# Designing an antibody Fv against a bacterial antibiotic biosynthesis monooxygenase

Target, antibiotic biosynthesis monooxygenase: MTEPRLVIWVEFTLQPGTREQFLDSVKRNAASSVQGEPGCRRFDVMVPQDGEDTVNLYEIYDDEAAFQAHLQTPHFAKFKSTVTEMILDQKIARLNVWENV

Starting Fv, numbered sequentially along each chain: VH: DVQLQESGPSLVKPSQTLSLTCSVTGDSITRAPWSWIRKFPGNRLEYMGYVFASENTVYNPSLKSRISITRDTSKNQYYLDLNSVTTEDTATYYCANRVLKYWGQGTLVTVSA VL: DIVLTQSPATLSVTPGNSVSLSCRASQSVYGVLHWYQQKSHESPRLLIKAATTLMSGIPSRFSGSGSGTDFTLSINSVETEDFGMYFCQQFLSEPYTFGGGTKLEIK

Co-folded model of the target and the binder:
């Protein structure tokens, strides 16, 4: 029986005026994750339709070990070091895929 | 021009709660995440945790069952509560921003019977 | 937890000479490593962020190098005001951790 995939949902609230720089960095992290990590299935970067200083991430990994491997990559390290001072708030939720239609 | 100042008791008895206040001037506490760090006798530093604008927190796992970091934006202050202290919690406590660019002066808290 | 090991624990130097302080990480922190100075009765002061970036107001005799697991803080021509404790700190993985420190003292 296949274990359910892990979803990581992230909501960032950013310093005013930094969203474009944040998006540039997180787009590179997202691309590197999908291309270079066998356990990263999906990494969507989203902007709320009416938010100015927020960014949401929708990430799918094979399991928790795959997510921990992501956190140990050079592209994650570069992303983190570039954007940490832009982040005012961060919310993270972990979900299991219940139904993949 | 961001300044941080710790305040609170210098002596706490074992099993009690250590409670400290950080007063921030020169900027609103809603414009950064804020942290607590402590320095033990013997020069060992420990990053205790930090609090976001939403009051979400990240704690050092070694302290997770005992630590609480909270904030009050109307006073521009944030707080440390450390429960069930022992003599091993004797340290100089610093408030700082998350990335540790701005530091308070530090306050020595001694835990002794 | 990522363990940072600083060496030497104490470094004695005559003012005017140059020194290098080592910080080694138990696993790669890539470049997400910071250096702090703490003089007696003072708060820590950020000298170098991200292994190599000298903070504004820090004298140019300070420099940082390294990546991955091996990092060096160099002080060219030590001045008397430089004596004190030096700490490295990784900012990659929570909990964020510090090295044990190197005491720089007059020879």
């Amino acid at each position: 029986m296949t274990e359910p995939r892990l979803v990581i949902w992230v909501e960032f609230t950013l310093q005013p005026g930094t969203r474009e720089q944040f998006l540039d960095s997180v787009k590179r992290n997202a691309a590197s994750s999908v291309q270079g990590e066998p356990g990263c299935r999906r990494f969507d970067v989203m902007v709320p339709q009416d938010g100015e200083d927020t960014v949401n991430l929708y990430e799918i990994y094979d399991d928790e070990a795959a997510f921990q491997a992501h956190l140990q990559t050079p592209h994650f390290a570069k992303f983190k070091s570039t954007v940490t001072e832009m982040i005012l708030d961060q919310k993270i939720a972990r979900l299991n895929v219940w139904e993949n239609v | 021009d961001v300044q941080l100042q710790e305040s609170g008791p210098s002596l706490v008895k074992p099993s009690q709660t250590l409670s400290l206040t950080c007063s921030v001037t020169g900027d609103s506490i809603t414009r950064a995440p804020w942290s607590w760090i402590r320095k033990f006798p013997g020069n060992r530093l420990e990053y205790m945790g930090y609090v976001f604008a939403s009051e979400n927190t990240v704690y050092n796992p070694s302290l997770k069952s005992r630590i609480s970091i909270t904030r009050d934006t109307s006073k521009n202050q944030y707080y440390l509560d450390l429960n069930s202290v022992t003599t091993e919690d004797t340290a100089t406590y610093y408030c700082a921003n998350r990335v540790l660019k701005y530091w308070g002066q530090g306050t020595l808290v001694t835990v002794s019977a | 937890d990522i363990v940072l090991t600083q060496s030497p624990a104490t470094l004695s130097v005559t003012p005017g000479n140059s020194v290098s302080l080592s910080c080694r990480a138990s696993q790669s922190v890539y470049g997400v490593l910071h250096w702090y100075q703490q003089k007696s009765h003072e708060s820590p002061r950020l000298l170098i962020k991200a292994a190599t970036t000298l903070m504004s107001g820090i004298p140019s005799r300070f420099s940082g190098s390294g990546s991955g697991t091996d990092f060096t803080l160099s002080i060219n021509s030590v001045e008397t005001e430089d004596f004190g404790m030096y700490f490295c700190q990784q900012f990659l993985s929570e909990p964020y951790t510090f090295g044990g420190g190197t005491k720089l003292e007059i020879k």

Every structure and binding effect described here is computed, not measured.

## 1. What does VL S93->Y do?

Result: The modelled interface improves. In CDR-L3, serine only grazes target K80, whereas tyrosine hydrogen-bonds to the backbone of target L71. That longer reach probably outweighs a lost hydrogen bond between VL Y96 and target K80. This candidate becomes the reference.

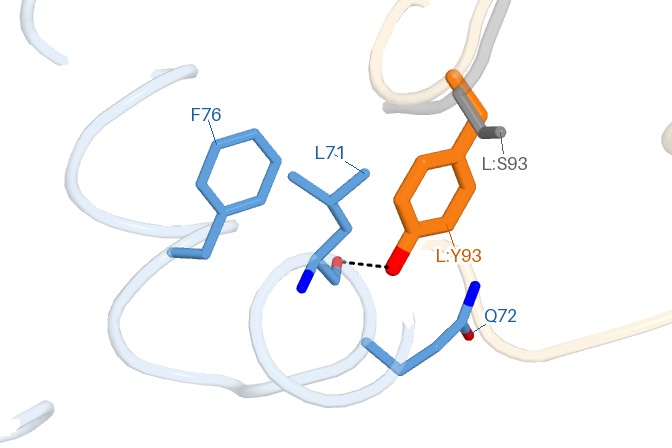
VL S93->Y near target L71, Q72 and F76, with the old side chain gray, the new one orange and target residues blue. Only one of the repeated predictions is pictured each time, with dashes for its possible hydrogen bonds; the text counts only contacts that most of the models share.

## 2. What happens with VH F52->H, VH V99->H and VL L92->Y?

Result: The candidate is far less likely to bind, by the model. The original residues, in CDR-H2, H3 and L3 respectively, touch target D89 and Q90, E85, and A77 and K80. No reliable pose emerges after the swaps, so contacts cannot identify the cause.

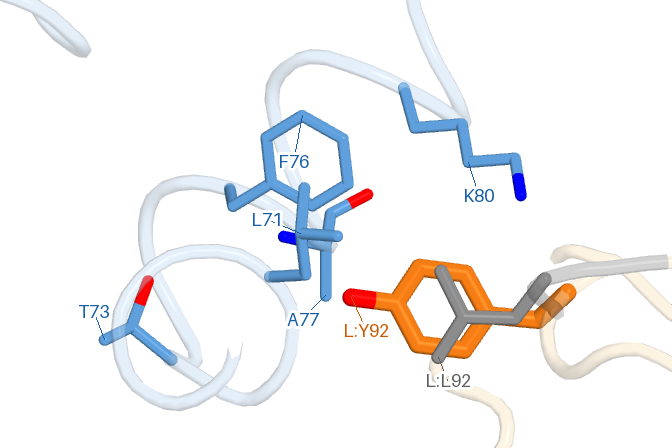
VL L92->Y with target L71, T73, F76, A77 and K80.

## 3. How do VH R98->G and VL Y30->V fare together?

Result: They underperform badly in silico. Glycine gives up arginine's packing against target T84. In CDR-L1, valine still touches target P74 and A77 but loses T73 and the hydrogen bond to the Q72 backbone. Both side chains shrink, and either loss could be responsible.

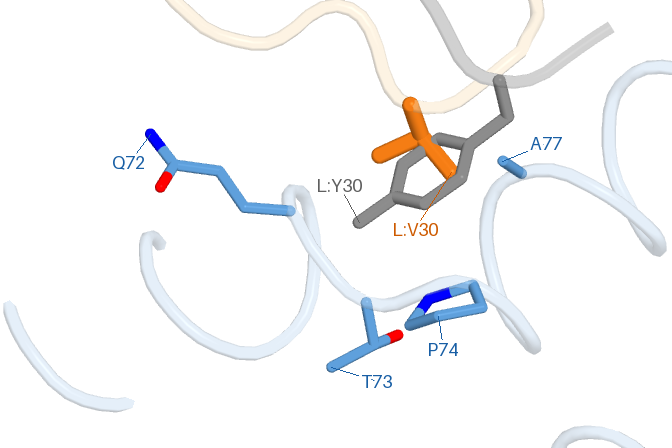
VL Y30->V with target Q72, T73, P74 and A77.

## 4. What is the effect of VH F52->Y?

Result: Predicted binding is essentially unchanged. Tyrosine lies against target D89 and Q90, as phenylalanine does, and also touches L88. The shared ring seems to do the work, with little gained from the hydroxyl. The reference keeps phenylalanine.

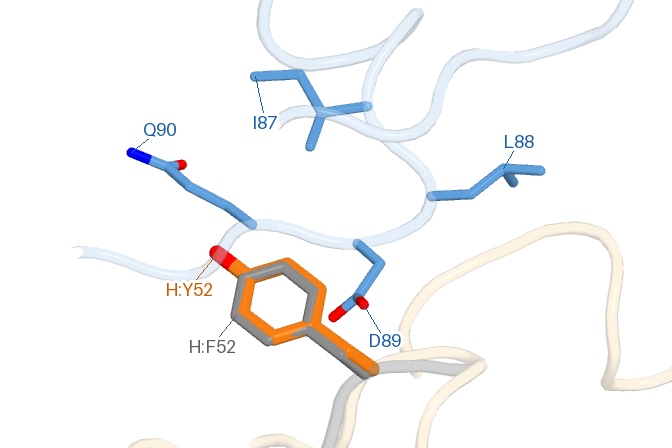
VH F52->Y with target I87, L88, D89 and Q90.

## 5. What about VH F52->P, VL K49->Q and VL Y93->K?

Result: This set is predicted to impair binding severely. It removes the ring at target D89 and Q90, a framework salt bridge to target E85, and the tyrosine that reaches target L71. The model cannot place the candidate with confidence, and the three effects cannot be separated.

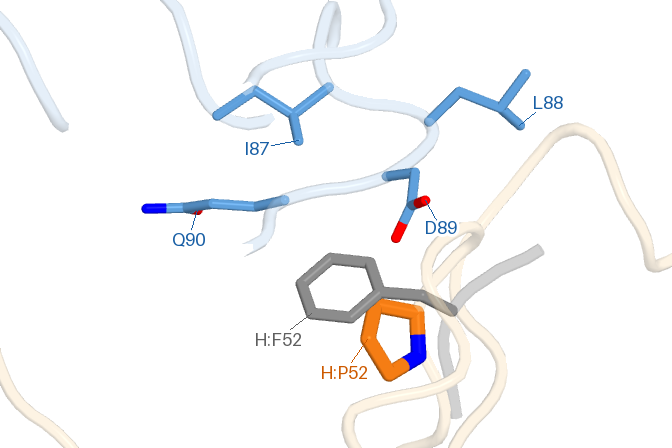
VH F52->P, overlaid on the reference pose, with target I87, L88, D89 and Q90.

## 6. What does VL Y30->R change?

Result: The modelled interface deteriorates sharply. Arginine keeps the hydrogen bond to the target Q72 backbone and the packing on P74 and A77, losing only T73. So small a change in contacts hardly explains the drop, but a flexible, charged side chain may cover this surface less well than a flat ring.

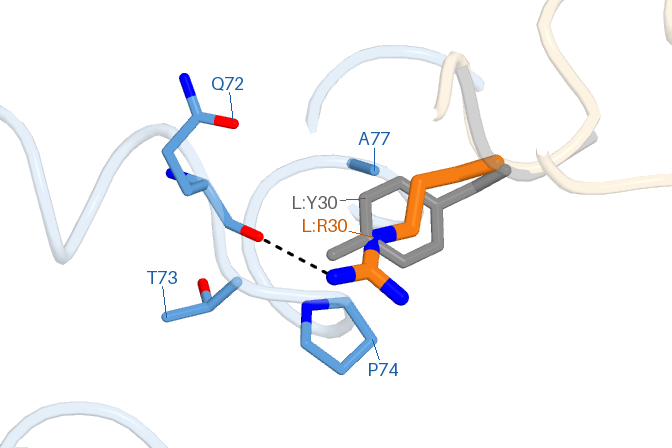
VL Y30->R with target Q72, T73, P74 and A77.

## 7. How does the Fv respond to VH F52->V, VH R98->L and VL L92->I?

Result: By the model, binding becomes much less likely. Valine holds target D89 but loses Q90, and leucine scarcely reaches target T84. Isoleucine preserves the VL L92 contacts and adds target F76, so suspicion falls on the VH swaps.

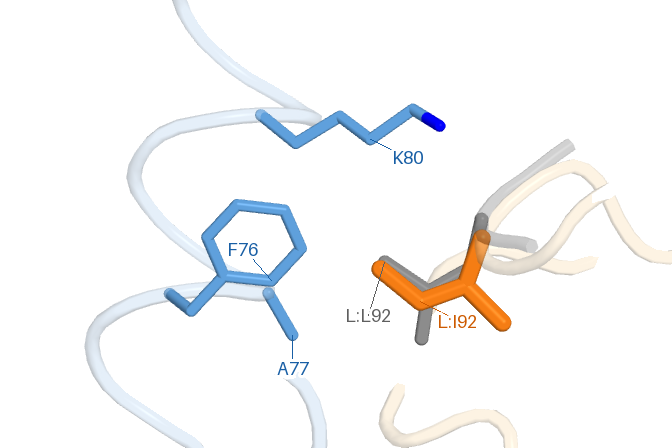
VL L92->I with target F76, A77 and K80.

## 8. What does VH F52->V do alone?

Result: It greatly underperforms in silico. Valine again touches target D89 without Q90, and new hydrogen bonds from VH S54 and VH R98 do not compensate. This stretch of target strand appears to need a broad side chain. The swap could by itself account for the outcome of candidate 7.

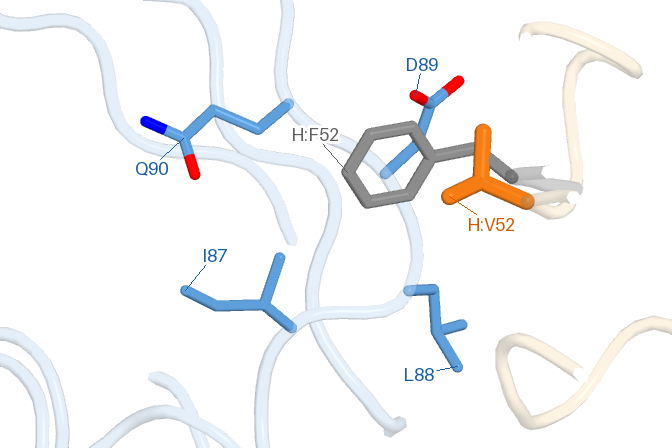
VH F52->V with target I87, L88, D89 and Q90.

## 9. What follows from VL Y30->F, VL V32->M and VL L92->P?

Result: The modelled interface deteriorates greatly. Phenylalanine loses target Q72 and T73, while methionine touches target S81 just as valine does. Proline keeps target A77 but loses both the packing and the backbone hydrogen bond with K80. VL Y93 also lets go of target L71. Proline's constrained backbone may distort CDR-L3, though no swap is isolated.

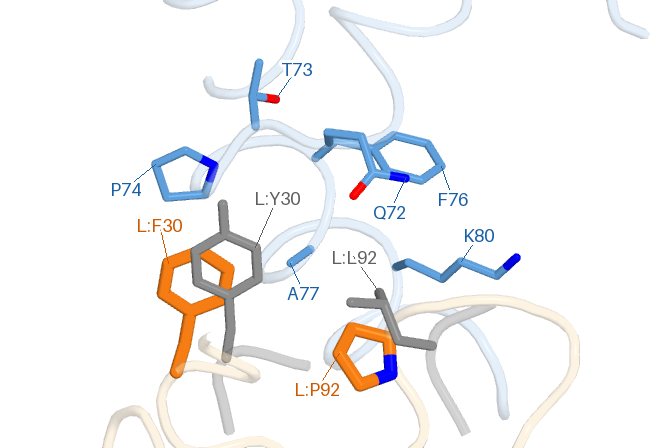
VL Y30->F and VL L92->P with target Q72, T73, P74, F76, A77 and K80.

## 10. What comes of VL Y96->L?

Result: The candidate performs about like the reference in silico. This CDR-L3 tyrosine only brushes target K80 in the reference, and leucine makes no lasting contact, so there is apparently little to lose. Tyrosine stays.

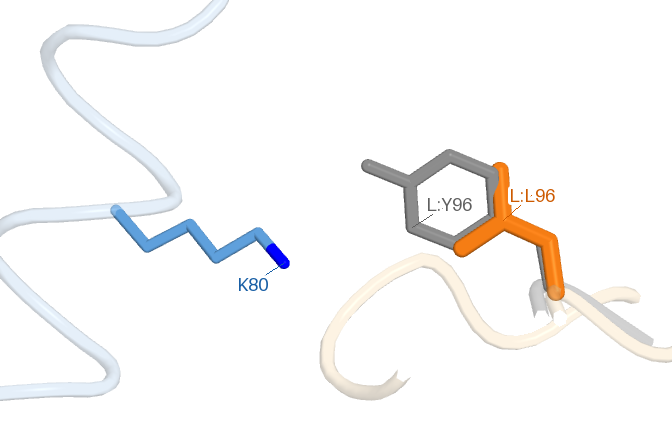
VL Y96->L with target K80.

## 11. How do VH A32->E, VH S54->T and VH R98->K play out?

Result: Together they are predicted to impair binding heavily. In CDR-H1, glutamate loses alanine's faint contacts with target Q15 and L88. Threonine keeps the hydrogen bond to target D89 and adds packing, while lysine hardly meets target T84. Losing arginine or adding a charge near the interface may be costly, but the contacts do not settle which.

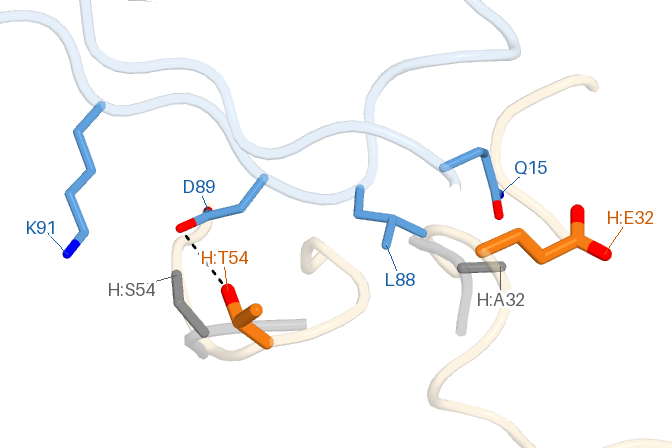
VH S54->T and VH A32->E with target Q15, L88, D89 and K91.

## 12. What do VH N56->R and VL Y30->F do together?

Result: The pair is predicted to improve binding. In CDR-H2, asparagine only skims target D89, Q90 and K91. The longer arginine hydrogen-bonds to the Q90 backbone and packs against K91. Phenylalanine gives up tyrosine's hydrogen bond but covers target Q72, T73, P74 and A77, suggesting that the ring matters more than the hydroxyl. Neither swap can take sole credit, and both enter the reference.

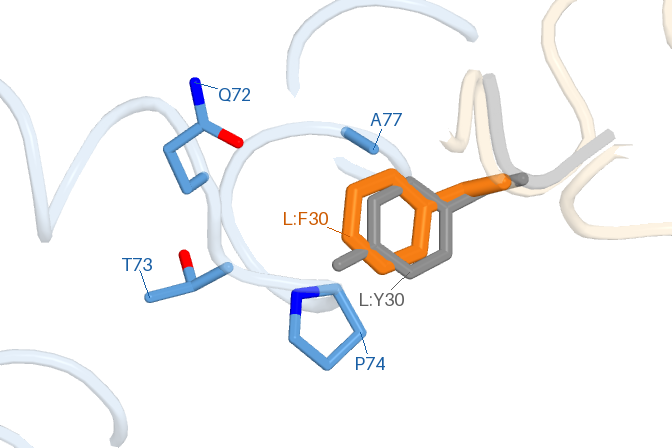
VL Y30->F with target Q72, T73, P74 and A77.

## 13. What is the effect of VL F91->D?

Result: The modelled interface is about as good as before. This CDR-L3 swap trades packing on target T84 for a glancing contact with target K80, so the ring appears dispensable here. The reference is unchanged.

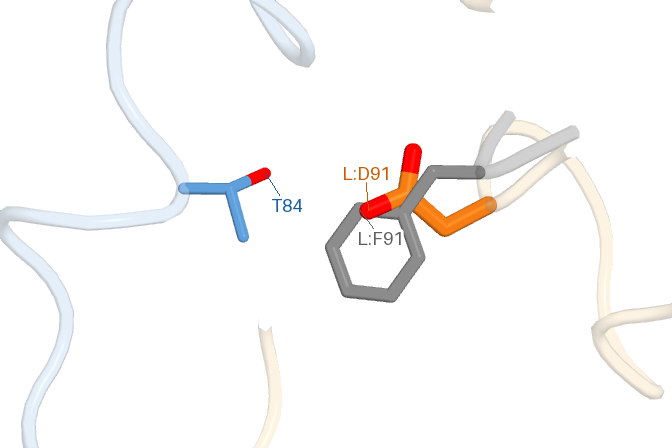
VL F91->D with target T84.

## 14. What happens with VH F52->W, VL G31->E and VL F91->D?

Result: The candidate outperforms the reference in silico. Tryptophan extends the contact from target D89 and Q90 to I87 and L88. In CDR-L1, glutamate packs against target K78 where glycine had no stable contact, and their opposite charges may help. Aspartate again just grazes target K80, and VH R98 now hydrogen-bonds to target T84.

Since VL F91->D is neutral alone, the gain probably involves one or both of the other swaps. All three are carried forward.

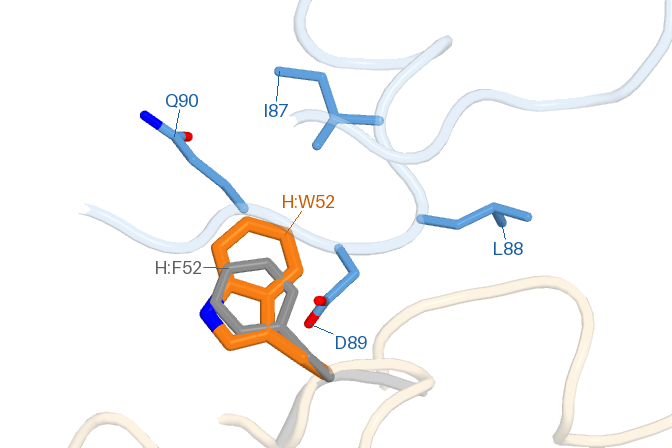
VH F52->W with target I87, L88, D89 and Q90.

## 15. What do VH W52->F and VL Y93->S change?

Result: The candidate is less likely to bind, by the model. Phenylalanine gives up target I87 and L88, and serine loses the hydrogen bond and packing with target L71. VH R56 also loses a salt bridge to target D89. This fits a role for both larger rings without separating their shares, and the reference stands.

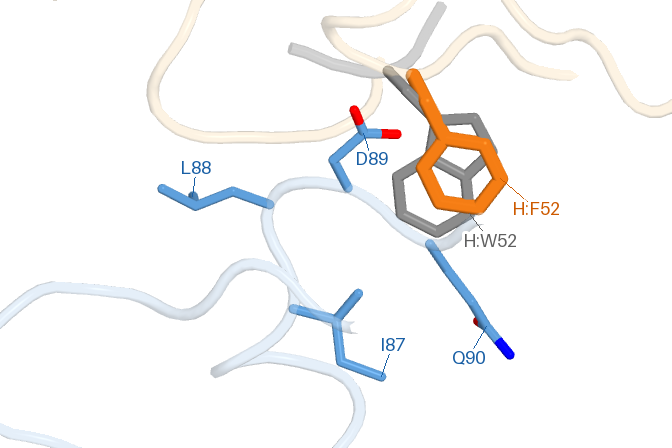
VH W52->F with target I87, L88, D89 and Q90.

## Which design comes out best?

Candidate 14 does, far outperforming the starting Fv in silico with a confidently modelled interface. It carries VH F52->W and N56->R, plus VL Y30->F, G31->E, F91->D and S93->Y.

Final Fv: VH: DVQLQESGPSLVKPSQTLSLTCSVTGDSITRAPWSWIRKFPGNRLEYMGYVWASERTVYNPSLKSRISITRDTSKNQYYLDLNSVTTEDTATYYCANRVLKYWGQGTLVTVSA VL: DIVLTQSPATLSVTPGNSVSLSCRASQSVFEVLHWYQQKSHESPRLLIKAATTLMSGIPSRFSGSGSGTDFTLSINSVETEDFGMYFCQQDLYEPYTFGGGTKLEIK

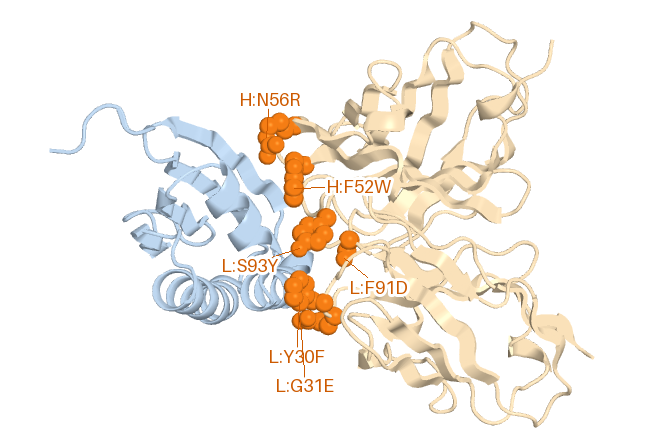
The final complex, with the target pale blue, the binder pale orange and side chains that differ from the start as orange spheres.

## What does this target want from a binder?

Along target I87 to K91, the predictions favor a broad aromatic at VH 52, with tryptophan in the best design. Beside it, VH S54 hydrogen-bonds to target D89, and the long, positive VH R56 reaches D89, Q90 and K91.

Across target L71 to K80, they favor an aromatic at VL 30 and a tyrosine at VL 93 that reaches the target's backbone. Aliphatic VL L92 packs on target F76, A77 and K80, and acidic VL E31 meets target K78.

Between these patches, the best design retains VH R98 at target T84, VH V99 at T84 and E85, and the salt bridge from VL K49 to E85. Every candidate that replaces one of these is predicted to be far worse, though always alongside other swaps.

The clearest choices to avoid are valine at VH 52 and arginine at VL 30, each predicted to be very damaging alone. Proline at VH 52 or VL 92 is suspect, but appears only in combinations. VL 91 and VL 96 each give up an aromatic ring with little predicted effect, so rings seem to count mainly where they cover the target or reach its backbone.